Side-chain substitutions in a minibinder against ThiS

The target is the thiamine biosynthesis protein ThiS from Pseudomonadota: MPRIAFTTHLEALGPVDPTPYAARTVDELLKAVAADYPRITAYVLDDQRRVRKHIAIFVDDVMQPRETALATLLDDDSEVYVMQALSGG

The starting binder has 90 residues: MPRKKELSKEELEILLRILREYFPDPEPVAEAIKKLREKIQQYRDDPRKYAFYMRMLRLQVYILLMELKELPNVDEEDIEKVRKIYERLQ

Co-folded model of the target and the binder:
């Protein structure tokens, strides 16, 4: 199962230690996390389910483009990090 | 084999100054960097958690570097300071 972690200052919003969930894409992974952490969807995604500008998503240390991050395929060894971007405002 | 590539207090202060100088809402990232540094210190005897928090810290510094480079009118010395920290953290 892929593992996901959120930056440590977000521990009320999502797991801050690597946590496994069954998922084949980043989108499925976030949905699985949202069952445990219901506020995560509004924090990461806008109302059109697009990744917000202040969010950076890494898969296996590769920063994903915001527009395609949700569709990124995952395998059993994948490590996904949801981190804070600055976006310049 | 022990690796002591942790973020120093001097390097932390450089990152915090740069965040606060150039970004309008720096504190969520500043807090993330401080907490990651504390986690790394806490887990020095746990190789898996140590490597994990070192990786997250390095990626957080990478985000700062990339976004700093996109801003207008950034002092090139500040970009170089962040780049050197990022490269040293491996």
């Amino acid at each position: 199962m892929p593992r996901i972690a959120f930056t440590t200052h977000l521990e009320a919003l999502g797991p801050v230690d690597p946590t496994p969930y069954a998922a084949r894409t980043v989108d499925e992974l976030l949905k699985a996390v949202a069952a445990d952490y219901p506020r995560i969807t509004a924090y990461v995604l806008d109302d059109q389910r697009r990744v917000r500008k202040h969010i950076a998503i890494f898969v296996d240390d590769v920063m994903q483009p915001r527009e395609t991050a949700l569709a990124t395929l995952l395998d059993d060894d994948s490590e996904v990090y949801v981190m804070q971007a600055l976006s310049g405002g | 084999m022990p690796r002591k590539k942790e973020l120093s207090k001097e390097e932390l202060e450089i990152l915090l100054r740069i965040l606060r100088e150039y970004f309008p809402d720096p504190e969520p990232v500043a807090e993330a960097i401080k907490k990651l540094r504390e986690k790394i210190q806490q887990y020095r005897d746990d190789p898996r958690k140590y490597a994990f928090y070192m990786r997250m810290l390095r990626l957080q510094v990478y985000i700062l570097l990339m976004e700093l480079k996109e801003l207008p009118n950034v002092d090139e010395e500040d970009i170089e300071k962040v780049r050197k920290i990022y490269e040293r953290l491996q």

The site spans a strand surface and its neighbouring loops. Binder helix 3 lies across target Ala56, Phe58, Tyr81 and Met83, beside the acidic Asp61 and Glu79. Helix 2 meets target Thr8 and His9, while several binder side chains surround Leu86 in the target's tail. All structures and outcomes here come from computational prediction, with no laboratory measurement. Each mutant is compared with the parent sequence, meaning the best design up to that point.

1. Binder alanine 32, which rests against target His9, is changed to serine. Given this substitution, the binder is predicted to bind the target about as well as before, and alanine stays. Serine hydrogen-bonds to target Thr7, perhaps trading one small contact for another of similar worth.

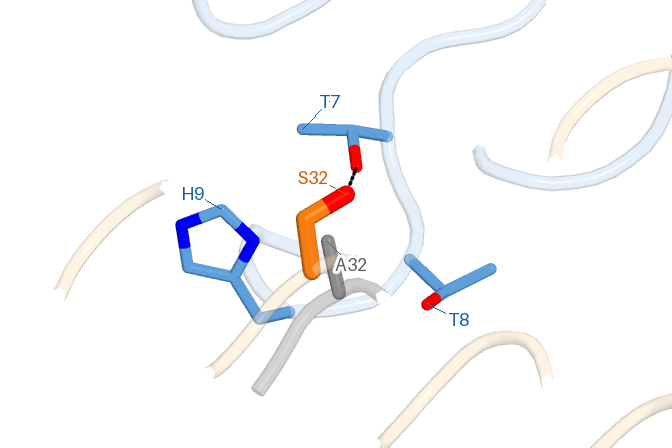
Alanine 32 (gray) to serine (orange), with target Thr7, Thr8 and His9 in blue. Dashes in these pictures mark polar contacts in a single prediction; the text goes by what most predictions agree on, which may be fewer bonds.

2. Binder phenylalanine 52, which contacts target Ala5, Pro18 and Tyr81, is changed to histidine. The mutant is predicted to associate more readily and becomes the parent sequence. Histidine still touches target Pro18 and Tyr81, and adds hydrogen bonds to Tyr81 and the Val16 backbone. These probably outweigh the losses nearby, including the hydrogen bond from binder Arg55 to target Tyr81.

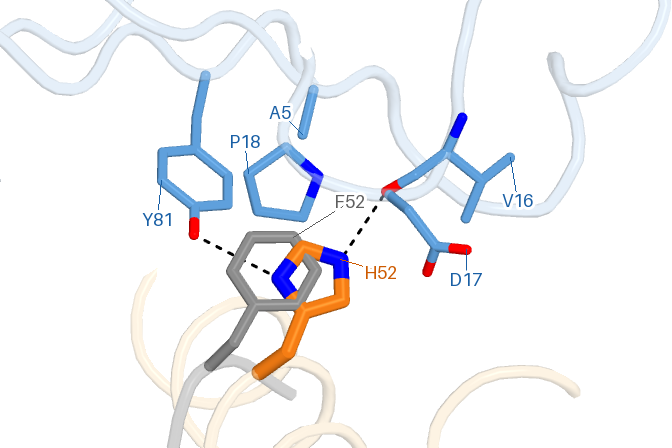
Phenylalanine 52 to histidine, with target Ala5, Val16, Pro18 and Tyr81.

3. The binder receives arginine 55 to lysine, leucine 59 to aspartate and leucine 71 to aspartate. Its Arg55 forms salt bridges with target Asp61 and Glu79, its Leu59 contacts target Phe58, Asp61 and Tyr81, and its Leu71 grazes target Gly89. Together the substitutions produce a large loss in predicted binding and are dropped. No reliable bound arrangement emerges. A carboxylate between aromatic rings and beside target Asp61 is a plausible cause, though not an isolated one.

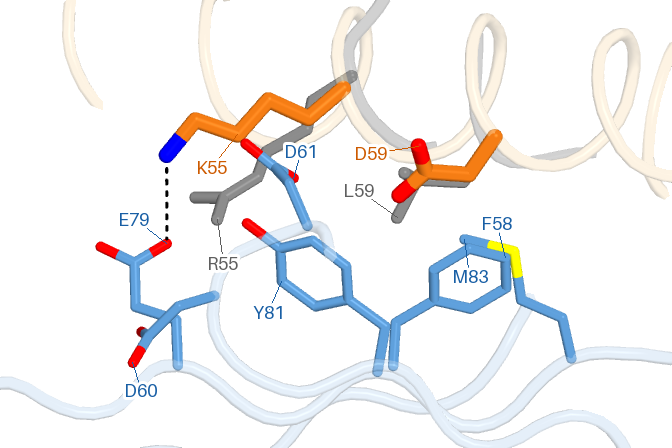
Leucine 59 to aspartate and arginine 55 to lysine, with target Phe58, Asp61, Glu79 and Tyr81.

4. Binder histidine 52, hydrogen-bonded to target Val16 and Tyr81, is changed to arginine. With arginine in place, modelled engagement of the target is worse, so histidine stays. Arginine forms a salt bridge with target Asp17, which apparently cannot replace both hydrogen bonds and the ring's contact with target Tyr81.

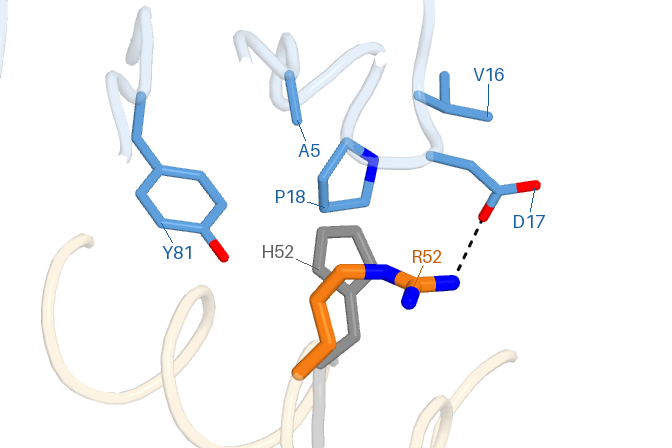
Histidine 52 to arginine, with target Val16, Asp17, Pro18 and Tyr81.

5. This mutant combines methionine 56 to phenylalanine, leucine 59 to phenylalanine and glutamate 67 to asparagine. The methionine touches target Thr7, Tyr81 and Met83, the leucine touches target Phe58, Asp61 and Tyr81, and the glutamate hydrogen-bonds to the target backbone at Leu86 and Ser87. Predicted affinity goes down, and the set is discarded. The rings reach more target residues, while asparagine loses the bond to target Ser87. Either crowding or that lost bond could be responsible.

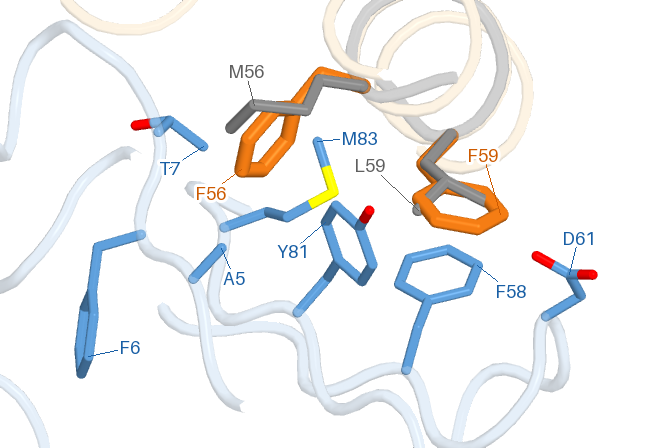
Methionine 56 and leucine 59 to phenylalanine, with target Thr7, Phe58, Tyr81 and Met83.

6. Binder leucine 59, seated against target Phe58, Asp61 and Tyr81, is changed to valine. So altered, the binder is expected to bind far worse, and leucine is retained. Valine touches target Phe58 and Met83 but no longer Asp61 or Tyr81, and neighbouring helix 3 residues also lose contacts. The shorter, β-branched side chain seems to unsettle how the helix sits.

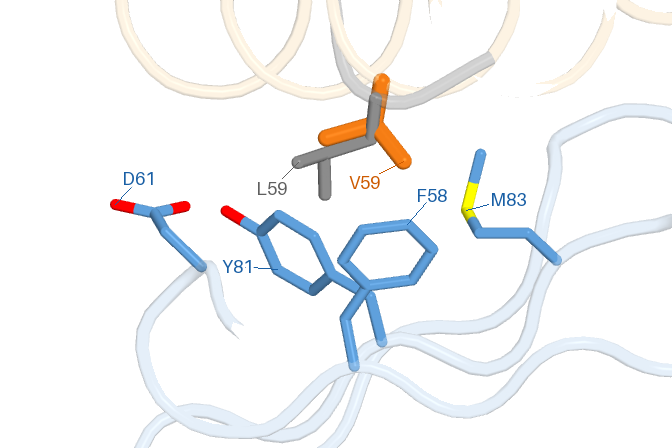
Leucine 59 to valine, with target Phe58, Asp61, Tyr81 and Met83.

7. Binder isoleucine 63, which covers target Ala56, Phe58, Met83 and Ala85, is changed to threonine. The mutant is expected to associate less readily than the parent sequence and is set aside. Of those partners threonine keeps only Ala85, suggesting that it is too small and polar for this hydrophobic patch.

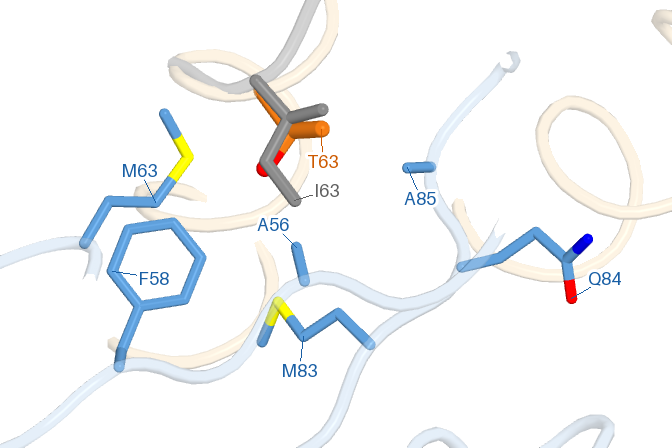
Isoleucine 63 to threonine, with target Ala56, Phe58, Met83 and Ala85.

8. Binder glutamine 60, which touches target Met83 and hydrogen-bonds to the backbone of target Gln84, is changed to isoleucine. The substitution produces a loss in computed binding and is not kept. Isoleucine preserves the Met83 contact but cannot make the hydrogen bond, and binder Ile63 loses target Ala56 and Ala85. That bond may help hold the helix in register.

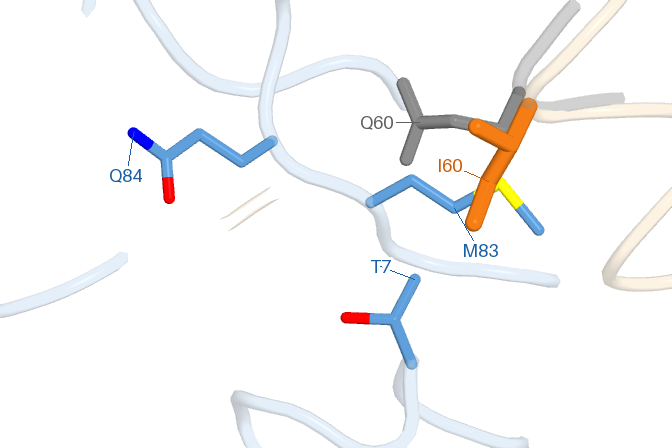
Glutamine 60 to isoleucine, with target Thr7, Met83 and Gln84.

9. The binder receives alanine 32 to lysine, glutamate 67 to isoleucine and leucine 71 to methionine. The original residues respectively touch target His9, bond to the target backbone at Leu86 and Ser87, and brush target Gly89. Predicted engagement is far worse, and the parent sequence stands. The complex is too uncertain for contacts to explain this, although isoleucine cannot supply glutamate's hydrogen bonds.

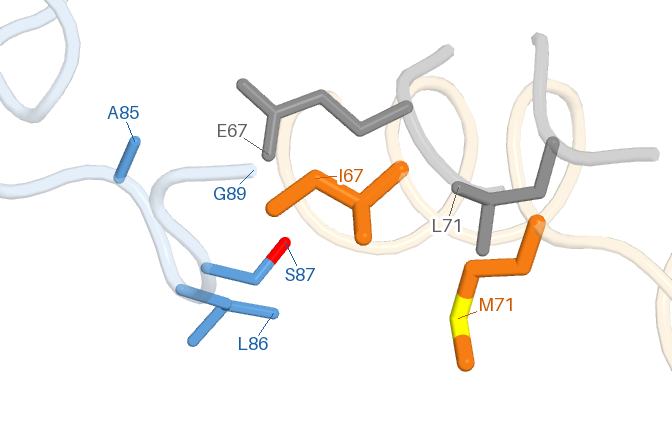
Glutamate 67 to isoleucine and leucine 71 to methionine, with target Leu86, Ser87 and Gly89.

10. Binder glutamate 67, bonded to the backbone of target Leu86 and Ser87, is changed to aspartate. Predicted affinity stays about the same, and glutamate remains. Aspartate keeps both the packing and the hydrogen bond at target Leu86, so the Ser87 bond appears dispensable.

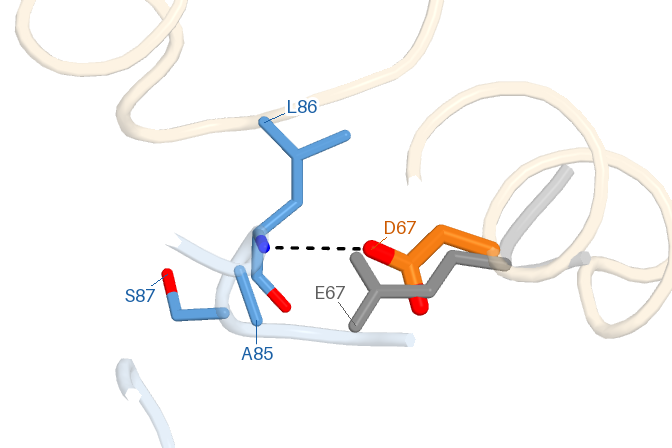
Glutamate 67 to aspartate, with target Ala85, Leu86 and Ser87.

11. This mutant combines glutamate 31 to lysine, lysine 35 to serine and tyrosine 53 to phenylalanine. The glutamate has no lasting target partner, the original lysine skims target Thr8 and His9, and the tyrosine leans on Thr8. Given all three, the binder is predicted to bind better, and it becomes the parent sequence. Its Lys31 reaches target His9, its Ser35 hydrogen-bonds to target Thr8, and its Phe53 keeps the tyrosine's contact. A closer fit to this loop may explain the gain, but no single substitution can be credited.

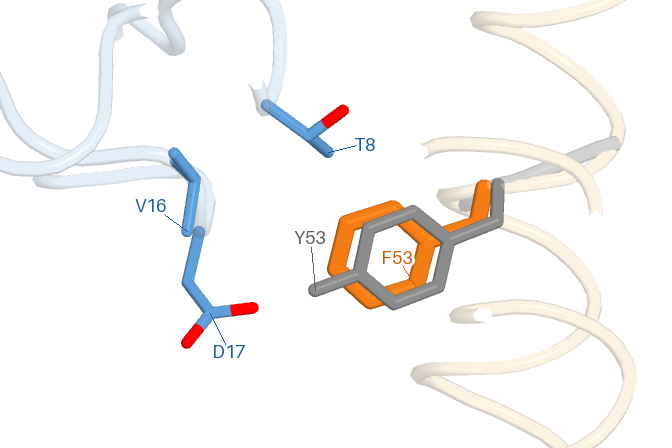
Tyrosine 53 to phenylalanine, with target Thr8, Val16 and Asp17.

12. Binder glutamate 21, on helix 1 without a persistent target contact, is changed to lysine. The mutant is predicted to associate about as readily as the parent sequence, which is retained. Lysine also finds no partner, probably explaining why the charge reversal matters little.

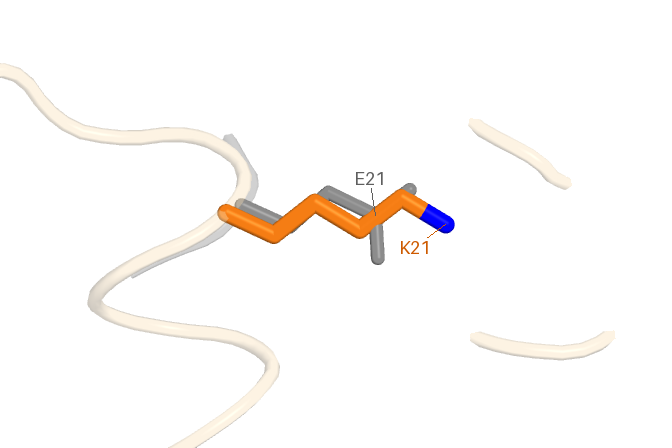
Glutamate 21 to lysine, with no target residue near enough to draw.

13. The binder receives leucine 19 to valine, leucine 59 to asparagine and isoleucine 63 to threonine. On the target, the first original residue touches Leu86, the second Phe58, Asp61 and Tyr81, and the third Ala56, Phe58 and Met83. The combination produces a large loss in modelled binding and is rejected. Valine keeps its partner, asparagine bonds to target Asp61 but leaves Tyr81, and threonine holds only target Ala85. Poorer hydrophobic packing at binder positions 59 and 63 would agree with mutants 6 and 7.

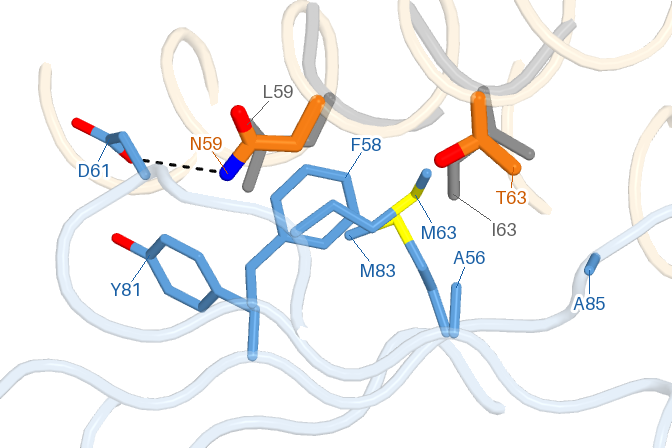
Isoleucine 63 to threonine and leucine 59 to asparagine, with target Phe58, Asp61, Tyr81 and Met83.

14. Binder isoleucine 63, touching target Ala56, Phe58 and Met83, is changed to threonine alone in the current parent sequence. With threonine in place, the target is predicted to be engaged less well, so isoleucine stays. Threonine makes only glancing contacts, again suggesting an underfilled patch.

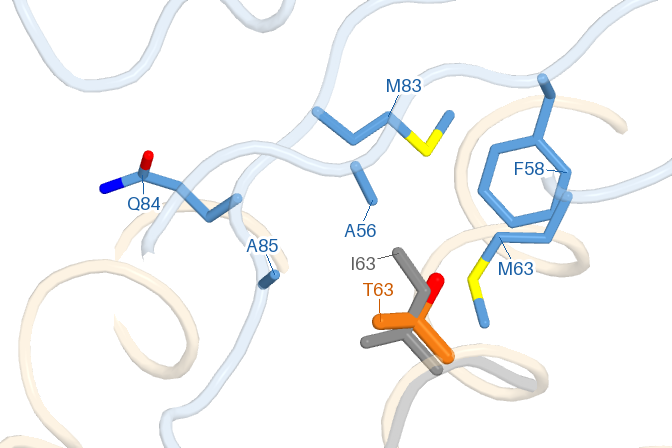
Isoleucine 63 to threonine, with target Ala56, Phe58, Met63 and Met83.

15. Binder lysine 31, which lies against target His9, is changed to phenylalanine. Predicted affinity is essentially unchanged, and lysine is kept. The ring touches target His9 and Leu10, which suggests that this position needs no positive charge and gains little from extra packing.

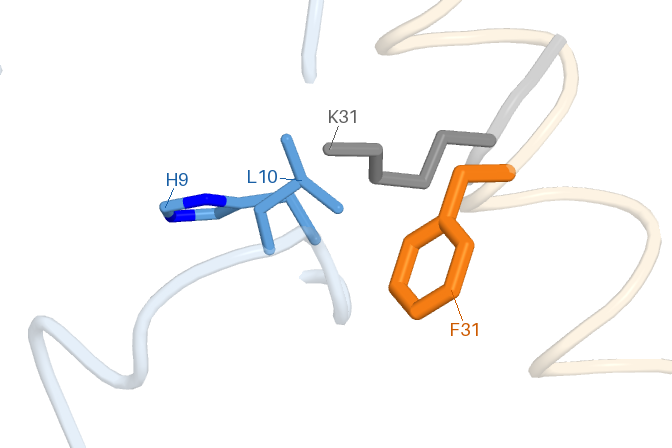
Lysine 31 to phenylalanine, with target His9 and Leu10.

16. Binder glutamate 67, which contacts target Leu86 and bonds to its backbone, is changed to valine. Given valine, the binder is expected to bind worse, so glutamate stays. The packing survives but the hydrogen bond does not. Since aspartate keeps that bond and is tolerated, its loss is the probable cause.

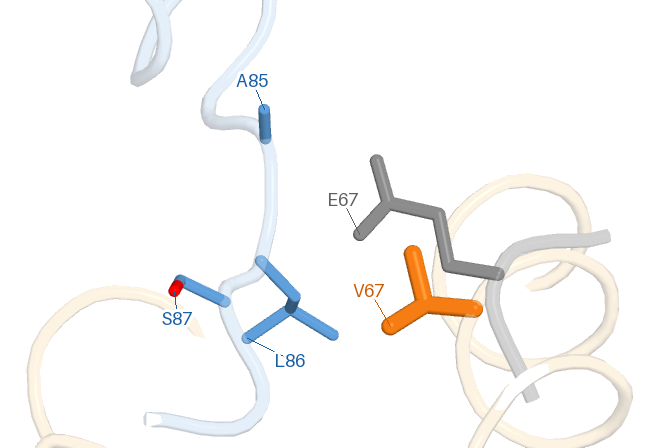
Glutamate 67 to valine, with target Ala85, Leu86 and Ser87.

17. Binder leucine 36, which rests on target Thr8, is changed to isoleucine. The mutant is predicted to associate more readily than the parent sequence and replaces it. Isoleucine touches the same residue, so the contacts do not explain the gain.

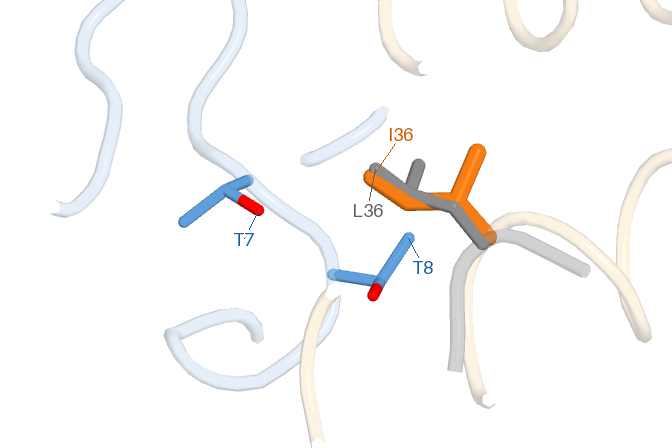
Leucine 36 to isoleucine, with target Thr7 and Thr8.

Mutant 17 is the best design overall, carrying Lys31, Ser35, Ile36, His52 and Phe53. Its interface is modelled with confidence, and its predicted binding is far better than that of the starting binder.

Its sequence is: MPRKKELSKEELEILLRILREYFPDPEPVAKAIKSIREKIQQYRDDPRKYAHFMRMLRLQVYILLMELKELPNVDEEDIEKVRKIYERLQ

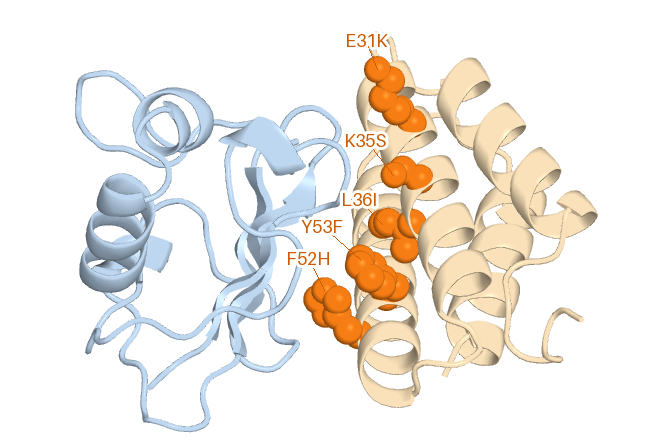
The final complex, with the target pale blue, the binder pale orange and side chains that differ from the start as orange spheres.

The predictions favor a hydrophobic centre on binder helix 3, with leucine at 59 against target Phe58 and Tyr81, and isoleucine at 63 over target Ala56, Phe58 and Met83. Around it, they favor side chains that hydrogen-bond to the target backbone: histidine at 52 to target Val16, glutamine at 60 to target Gln84, and glutamate or aspartate at 67 to target Leu86. Binder Arg55 and Met56 also sit in the interface, though neither is varied alone. Near target Thr8 and His9, the preferred binder has Ile36 and, as a group, Lys31, Ser35 and Phe53, with phenylalanine also tolerated at 31.

The predictions disfavor shorter or polar residues in the hydrophobic centre, aliphatic replacements at binder positions 60 and 67, and arginine at 52. An added salt bridge or a larger ring need not improve predicted binding when existing interactions are lost along with the change.